# Side-chain changes in a minibinder against CcmA

An exposed protein strand poses a double chemical problem. Its backbone offers hydrogen bonds only to a partner in the proper register, and that partner's side chains must also fit the surrounding surface. On the cell shape determination protein CcmA from Micrococcales, this surface mixes glycine, proline and hydrophobic residues with polar groups. All structures and changes in binding described here come from computation, not measurement.

Target sequence: MDTAAPSTISDQTILTGETSGTVTVLDGGTLVIDGSHDGTVVLEGGGALFVRGVLNGALEVGSLSTATISGDVSGKIDIRIAGTIVVEGEGRVAGPVANYGSFTNRGLRSGPVVGREPDDQDGAVNAEPVHPGIYNYTLPPRG

Starting binder sequence: MRVRLVVYRANDFDEPVFEKVFDAKSDEEALRRVIKFKKEFVKKNGKGEGPEDFVVFLYRIHR

Predicted complex (target, then binder):
């Protein structure tokens, strides 16, 4: 059973356990996902997100906002102009990406990208589709 | 297992053009069914468009 997350965040909030709902992170806000969250996260100008656990849902990275992924994100990722996403070495993202900001990948990404090409760092993975034009979002379990 | 299939146009991820949930016995069966589905979908719904104009995502729905 999921606990409903706060709908808006303007300070620092850490989600543990299993949570759900759409979360909007405002300027000055920081969201940390240490557990498993089902729902969309929207970072409005200046908001910050750290995914250390699991995000199952869409992620919108607004202008001047930053998302740092060291856990798993499964869903659509929209990166607005001047928005930034960084996938760290243990981070994994799977889903379609609309990148109109900055996307640095040090871990694993899987899915098509429209807009600007991600910056795949040395050792990073861009996983191939399972069949031409067909992608599998289900990430293998960690461990 | 329960599988969700989502179809987008290859150049536009704002909104899916089709979604479906179905049961499959294995990952291999799910993929075979999605491949067949995509061919039929493009044939029926892709007037003026071809297979390269659509992308399909599939993933397991956890219990």
């Amino acid at each position: 059973m999921d606990t409903a997350a706060p709908s808006t965040i303007s300070d620092q909030t850490i989600l543990t356990g299993e949570t759900s709902g759409t979360v909007t992170v405002l300027d000055g806000g920081t969201l940390v996902i240490d557990g498993s969250h089902d729902g969309t996260v929207v970072l409005e100008g200046g908001g910050a997100l750290f995914v250390r656990g699991v995000l199952n849902g869409a992620l919108e990275v607004g202008s001047l906002s930053t998302a740092t992924i060291s856990g798993d994100v499964s869903g659509k990722i929209d990166i607005r102009i001047a928005g930034t996403i960084v996938v760290e070495g243990e981070g994994r993202v799977a889903g379609p990406v609309a990148n109109y900001g900055s996307f640095t990948n040090r871990g694993l990404r899987s899915g098509p990208v429209v807009g600007r090409e991600p910056d795949d760092q040395d050792g990073a993975v861009n996983a191939e589709p399972v069949h031409p034009g067909i992608y599998n979002y289900t990430l293998p379990p960690r461990g | 297992m329960r599988v969700r299939l989502v179809v987008y146009r290859a150049n536009d991820f704002d909104e899916p053009v089709f979604e479906k949930v179905f049961d499959a016995k294995s990952d291999e069966e799910a993929l075979r069914r999605v491949i067949k589905f995509k061919k039929e979908f493009v044939k029926k719904n892709g007037k003026g468009e071809g297979p390269e104009d659509f992308v399909v995502f599939l993933y397991r729905i956890h219990r």

The 63-residue binder pairs its third strand with the target through Val56 and Leu58. Its first helix covers target Val130, His131 and Ile134, while a loop bearing Phe13 and Asp14 reaches target Lys76. Each candidate is made from, and compared with, the current lead, initially the starting design.

## L58R

L58R, in the third strand, is predicted to be harmful. Leu58 forms backbone hydrogen bonds with target Tyr135 and Tyr137 and rests against Asn136, whereas the arginine variant cannot be placed reliably. A charge may be hard to accommodate beside the paired strands.

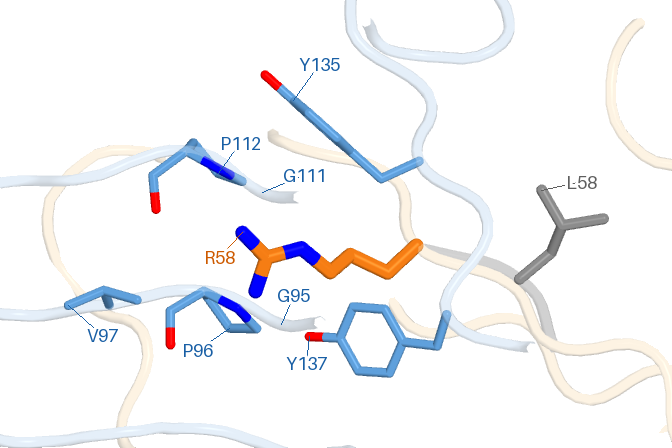
L58R overlaid on the earlier pose, with the old side chain gray, the new one orange and target residues, including Pro96, Tyr135 and Tyr137, blue. Only one of the repeated predictions is pictured each time, with dashes for its possible hydrogen bonds; some don't hold up in repeat predictions, and the text doesn't count them.

## V55Y

V55Y is predicted to be harmless. Val55, in the third strand, only grazes target Gly133. Tyrosine reaches target Pro112, and binder Arg4 gains a hydrogen bond to the backbone of target Ser74, but neither brings a clear benefit, and valine stays.

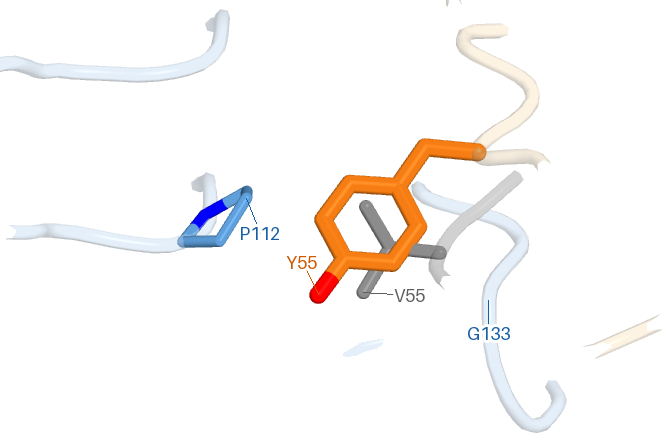
V55Y with target Pro112 and Gly133.

## L58D

With L58D, the modelled interface deteriorates. The strand pairing seen with leucine gives way to an uncertain placement. Since both charges are unfavorable here, the likely cost is shielding a charged group from water or losing nonpolar surface.

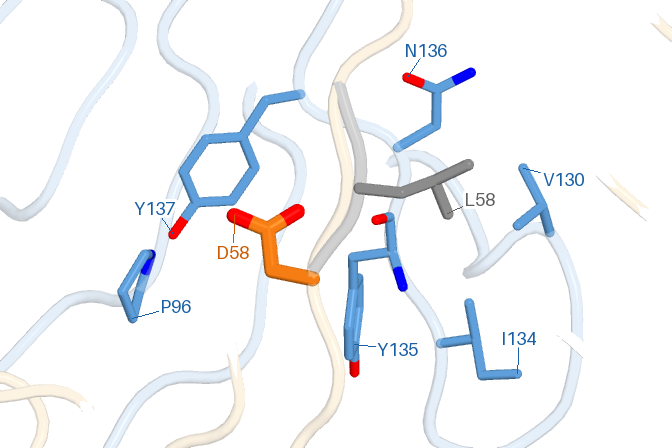
L58D overlaid on the earlier pose, near target Ile134, Tyr135, Asn136 and Tyr137.

## V56L

V56L is predicted to be tolerated. Leucine keeps the backbone bonds to target Gly133 and Tyr135 and touches target Ile134, which binder Ile35 ceases to contact. One hydrophobic contact seems to replace another, and the current lead stands.

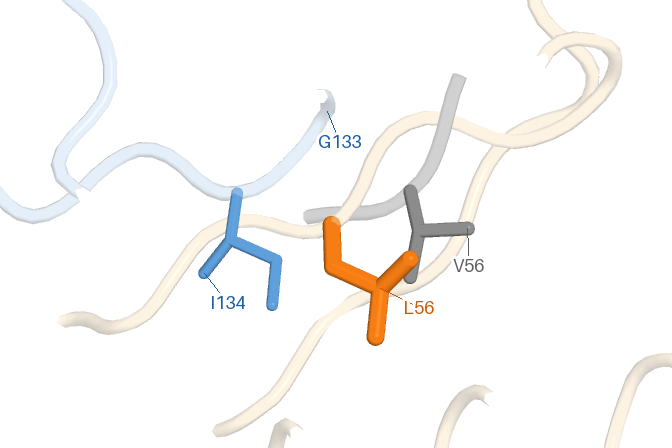
V56L beside target Gly133 and Ile134.

## Y59F

Y59F leaves predicted binding about the same. Without its hydroxyl, this third-strand ring exchanges target Tyr137 for Ser74, Ala94 and Gly95. The two arrangements appear comparable, and tyrosine is retained.

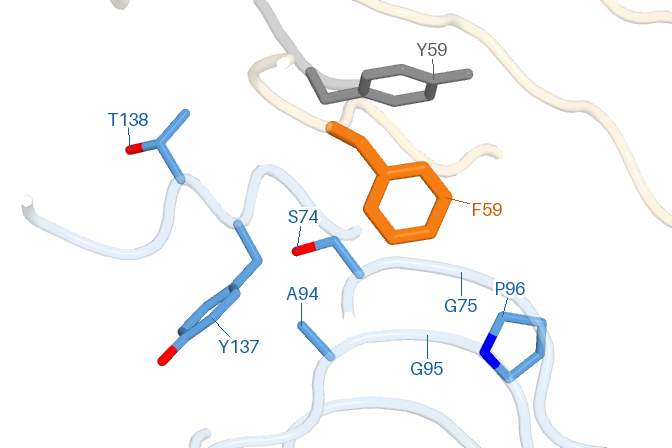
Y59F among target Ser74, Ala94, Gly95 and Tyr137.

## V56I

V56I is predicted to be harmless and is not kept. Isoleucine, branched like valine and similarly suited to strands, preserves the bonds to target Gly133 and Tyr135. Together with V56L, this suggests that the position contributes mainly through its backbone.

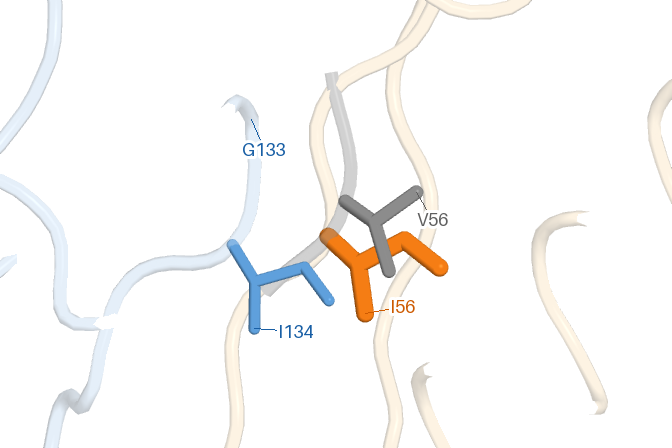
V56I beside target Gly133 and Ile134.

## V55P and F57R

Together, V55P and F57R are predicted to be damaging. Binder Phe57 normally lies among target Gly95, Pro96, Pro112, Tyr135 and Tyr137, while Val55 is peripheral. The variant has no dependable bound arrangement. Proline could distort the strand and arginine could put charge into a nonpolar patch, but their effects cannot be separated.

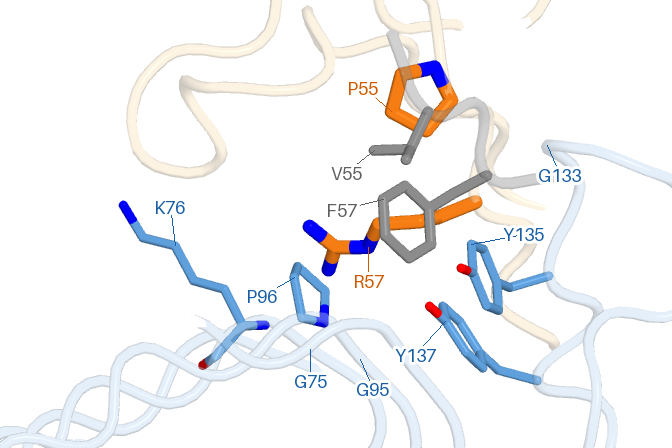
V55P and F57R with target Pro96, Gly133, Tyr135 and Tyr137.

## F13M and Y59H

The combination of F13M and Y59H is predicted to be tolerated. In the binder loop, methionine keeps target Pro96 and Pro112 but loses Val114 and the backbone bond to Lys76. Binder His59 touches target Ser74 instead of Tyr137. The contacts do not explain why these losses cost so little, and neither change is adopted.

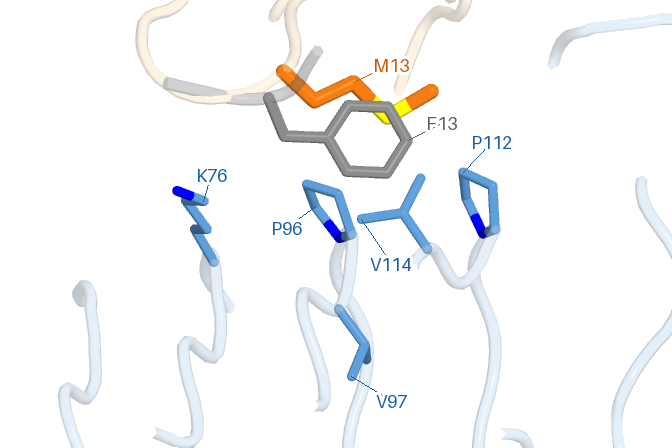
F13M near target Lys76, Pro96, Pro112 and Val114.

## F57Y and L58Y

With F57Y and L58Y, the modelled interface holds level. Binder Tyr57 keeps the phenylalanine's partners except target Gly95. Tyr58 preserves the strand pairing and spreads over target Val130, Ile134, Tyr135 and Asn136. Position 58 apparently has room for a large uncharged group, although the current lead is unchanged.

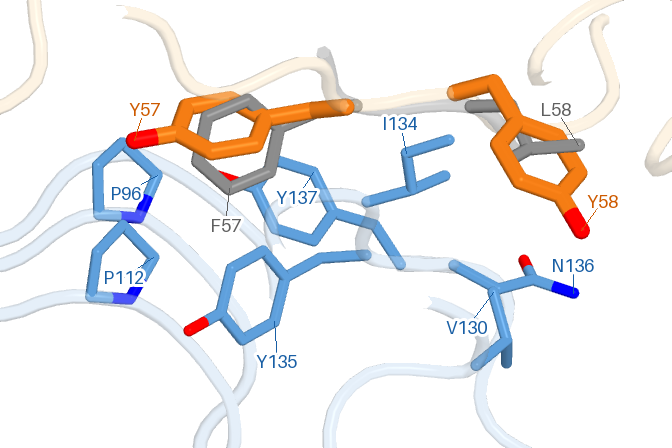
F57Y and L58Y with target Pro96, Pro112, Val130, Ile134 and Tyr135.

## F13Y

F13Y is predicted to be harmless. Tyrosine remains against target Pro96 and Pro112 but gives up Val114 and the bond to Lys76, while binder Ile35 loses target Ile134. Covering the prolines may suffice in this setting. Phenylalanine stays.

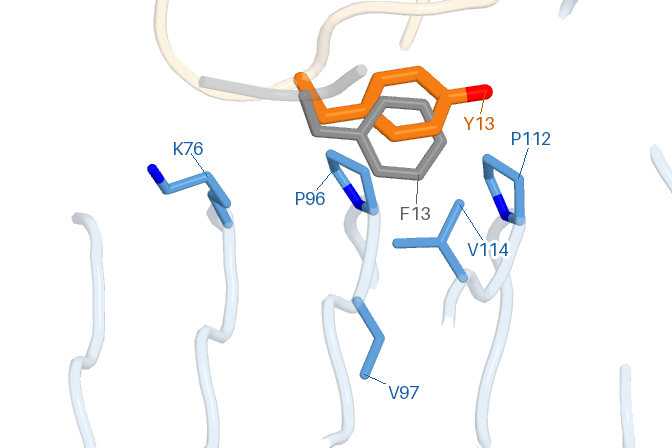
F13Y near target Pro96, Pro112 and Val114.

## D14E

D14E is predicted to be tolerated, without displacing the current lead. The loop's backbone bond to target Lys76 persists. The longer side chain brings its negative charge near target Asp78, but any repulsion appears minor.

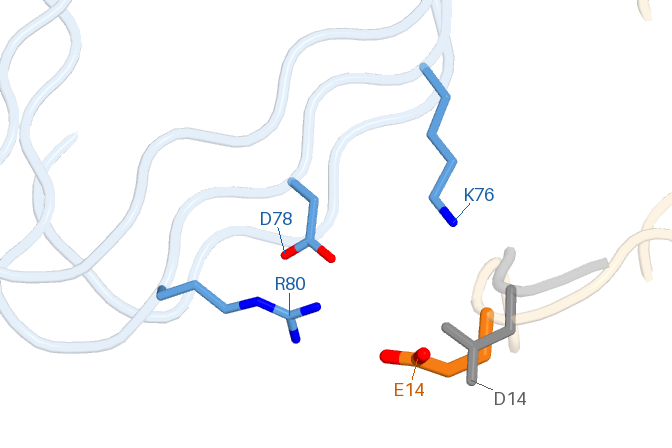
D14E with target Lys76, Asp78 and Arg80.

## Y8W

Y8W, in the first strand, is predicted to strengthen binding. Tyrosine scarcely reaches target Pro96, whereas the larger indole lies against both Pro96 and Lys76, plausibly burying more nonpolar surface. Binder Phe57 also gains target Ala94, while binder Tyr59 loses target Tyr137. This candidate becomes the current lead.

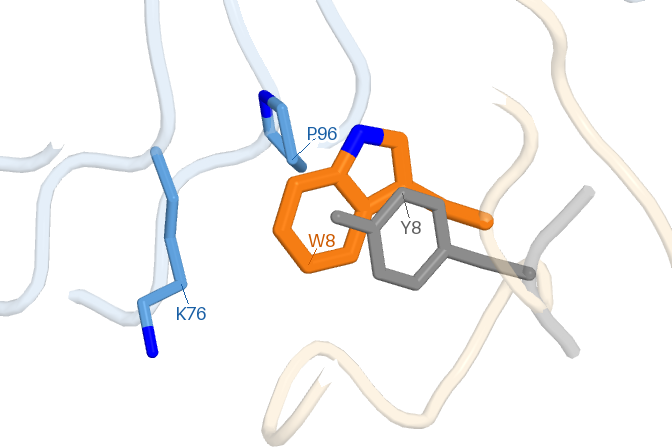
Y8W with target Lys76 and Pro96.

## I61V

I61V is predicted to be helpful and is carried forward. Neither residue at this third-strand position touches the target consistently, so the effect is probably indirect. Binder Tyr59 regains target Tyr137, and binder Arg63 forms hydrogen bonds to the backbones of target Thr19 and Ser36. The smaller side chain may let the end of the chain settle differently.

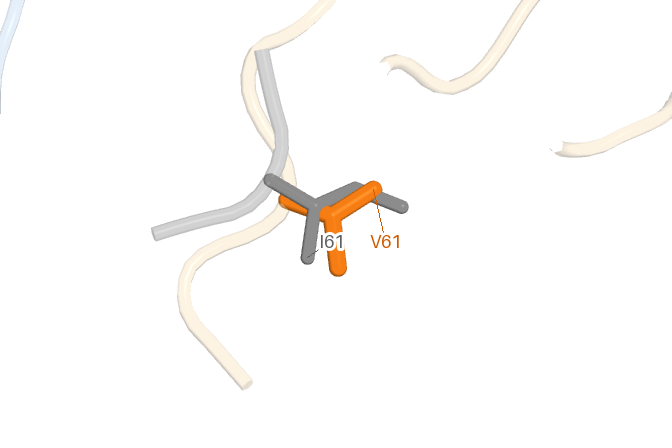
I61V, with no target residue close enough to draw.

## R63N

R63N is predicted to weaken binding. The binder's terminal arginine makes a salt bridge with target Asp2, hydrogen bonds with Thr19 and Ser36, and contacts with Glu18 and Asp38. Asparagine sustains none of these, presumably lacking the reach and positive charge that suit this acidic patch.

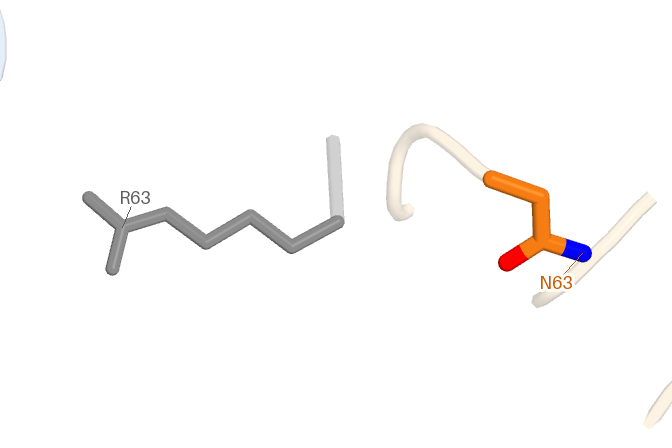
R63N, with the earlier binder overlaid on the new pose and no target residue near enough to draw.

## V55F

The modelled interface deteriorates with V55F. In the current lead, Val55 touches target Gly133 and Tyr135; phenylalanine keeps Gly133 and trades Tyr135 for Pro112. That trade may be unfavorable, but tyrosine's earlier tolerance argues against bulk alone as the cause.

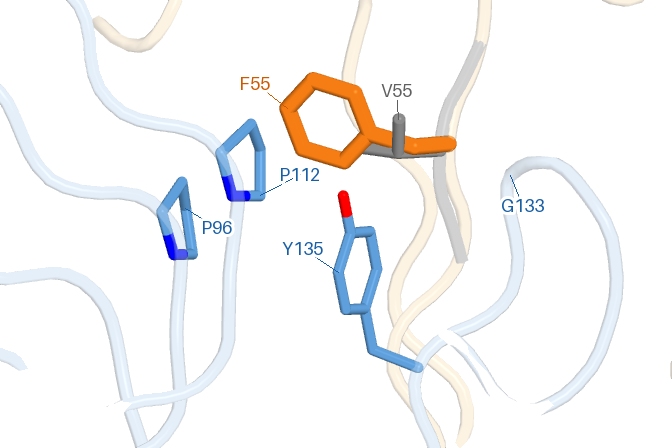
V55F among target Pro96, Pro112, Gly133 and Tyr135.

## F13L

F13L is predicted to be damaging. Binder Phe13 now spans target Lys76, Pro96, Val97, Pro112 and Val114, while leucine retains only Pro96 and the backbone bond to Lys76. Binder Val56 gains target Ile134, but Arg63 of the binder loses part of its network. Leucine may lack the reach of phenylalanine and of the previously tolerated methionine and tyrosine.

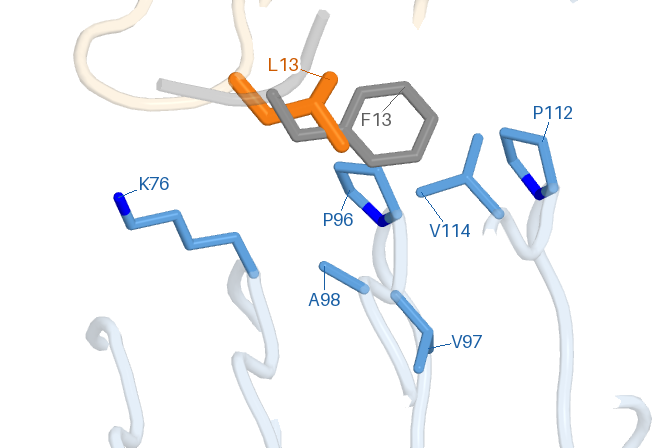
F13L near target Lys76, Pro96, Val97, Pro112 and Val114.

## K38R

K38R, in the first helix, is predicted to be harmful. Like lysine, arginine bonds to the backbone of target Pro132 and touches Ile134, and it adds a hydrogen bond to His131. Binder Leu31 replaces Ile35 against target Ile134, and binder Arg63 loses a hydrogen bond to target Ser36. These mixed shifts offer no clear explanation.

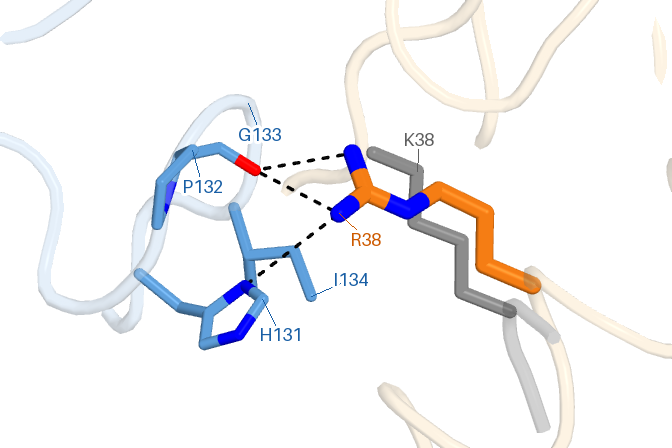
K38R beside target His131, Pro132, Gly133 and Ile134.

## F57Y and R63H

F57Y with R63H is predicted to weaken binding severely. In the current lead, Phe57 fits against the target surface around Pro96 and Pro112, and Arg63 reaches the acidic patch; the variant cannot be positioned with confidence. The earlier tolerance of Tyr57 and the cost of R63N cast suspicion on histidine, but that Tyr57 had different neighbors, so either change could contribute.

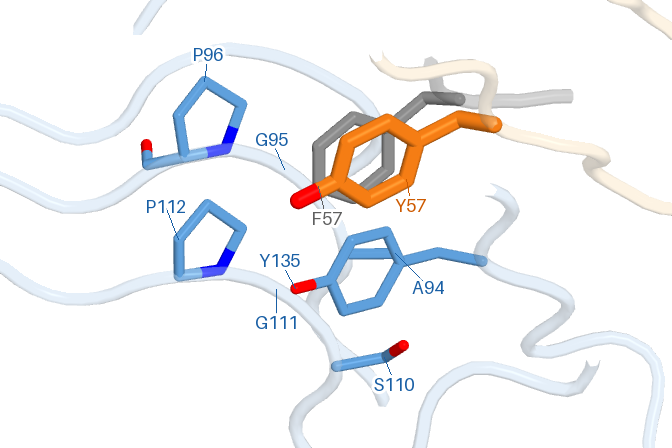
F57Y among target Ala94, Gly95, Pro96, Pro112 and Tyr135.

## V55W and R60T

V55W with R60T is predicted to be advantageous, and both are kept. Binder position 55 moves from target Gly133 and Tyr135 onto Pro96 and Pro112, whose rings suit an aromatic face. Where binder Arg60 leans on target Thr138, the strand-favoring Thr60 makes backbone bonds with target Tyr137 and Leu139, extending the pairing.

Elsewhere, binder Asp14 gains a salt bridge to target Lys76, and binder Phe13 and Val56 reach target Ala98 and Ile134, respectively. Binder Trp8 loses target Lys76, and Phe13 loses both its hydrogen bond to that lysine and its contact with target Pro112. Neither change can be credited alone.

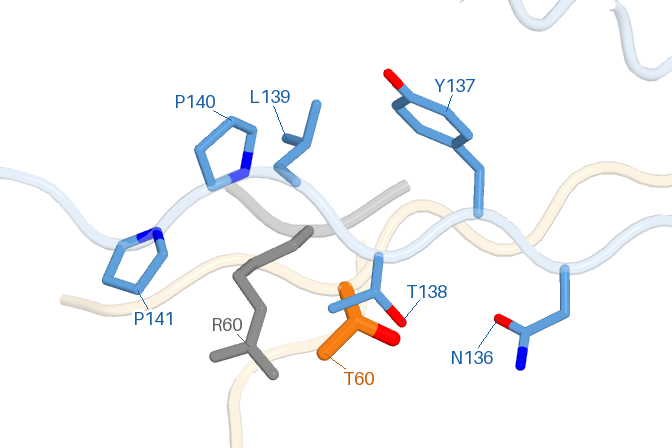
R60T alongside target Tyr137, Thr138 and Leu139.

## The design with Y8W, V55W, R60T and I61V

This last candidate is the best overall, with a confidently modelled interface and predicted binding far better than at the start.

Final sequence: MRVRLVVWRANDFDEPVFEKVFDAKSDEEALRRVIKFKKEFVKKNGKGEGPEDFWVFLYTVHR

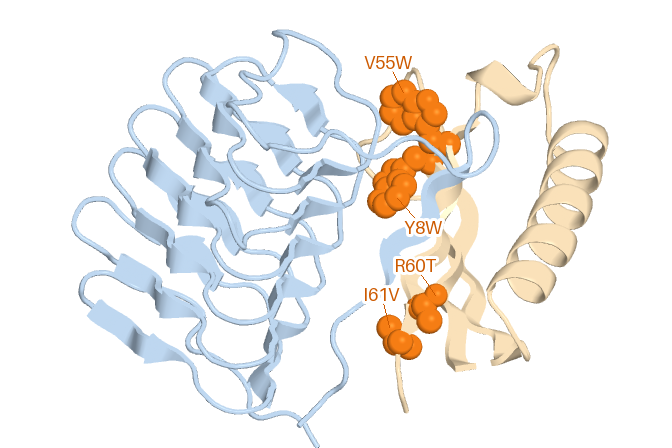
The final complex, with the target pale blue, the binder pale orange and the side chains changed by Y8W, V55W, R60T and I61V as orange spheres.

## What CcmA asks of a binder

The predictions favor a strand that pairs with the target from Gly133 to Leu139, through the backbones of binder positions 56, 58 and 60. Position 56 accepts valine, leucine or isoleucine, and 58 suits an uncharged, largely hydrophobic side chain. Threonine at 60 is favored in company with Trp55.

Around target Pro96 and Pro112, they favor broad aromatic surfaces: binder Trp8, Phe13, Trp55 and Phe57, with a more permissive ring position at 59. Binder Asp14 complements target Lys76, while the helix, with aliphatic residues at 31, 34 and 35 and lysine at 38, covers target Val130, His131 and Ile134. Valine is preferred to isoleucine at binder position 61 and ultimately touches target Leu139. Arginine is favored at 63, although its contacts are not a steady feature of the final interface.

The predictions argue against either charge at binder position 58, leucine at 13, arginine at 38, phenylalanine at 55 and asparagine at 63, as well as the pairs V55P with F57R and F57Y with R63H.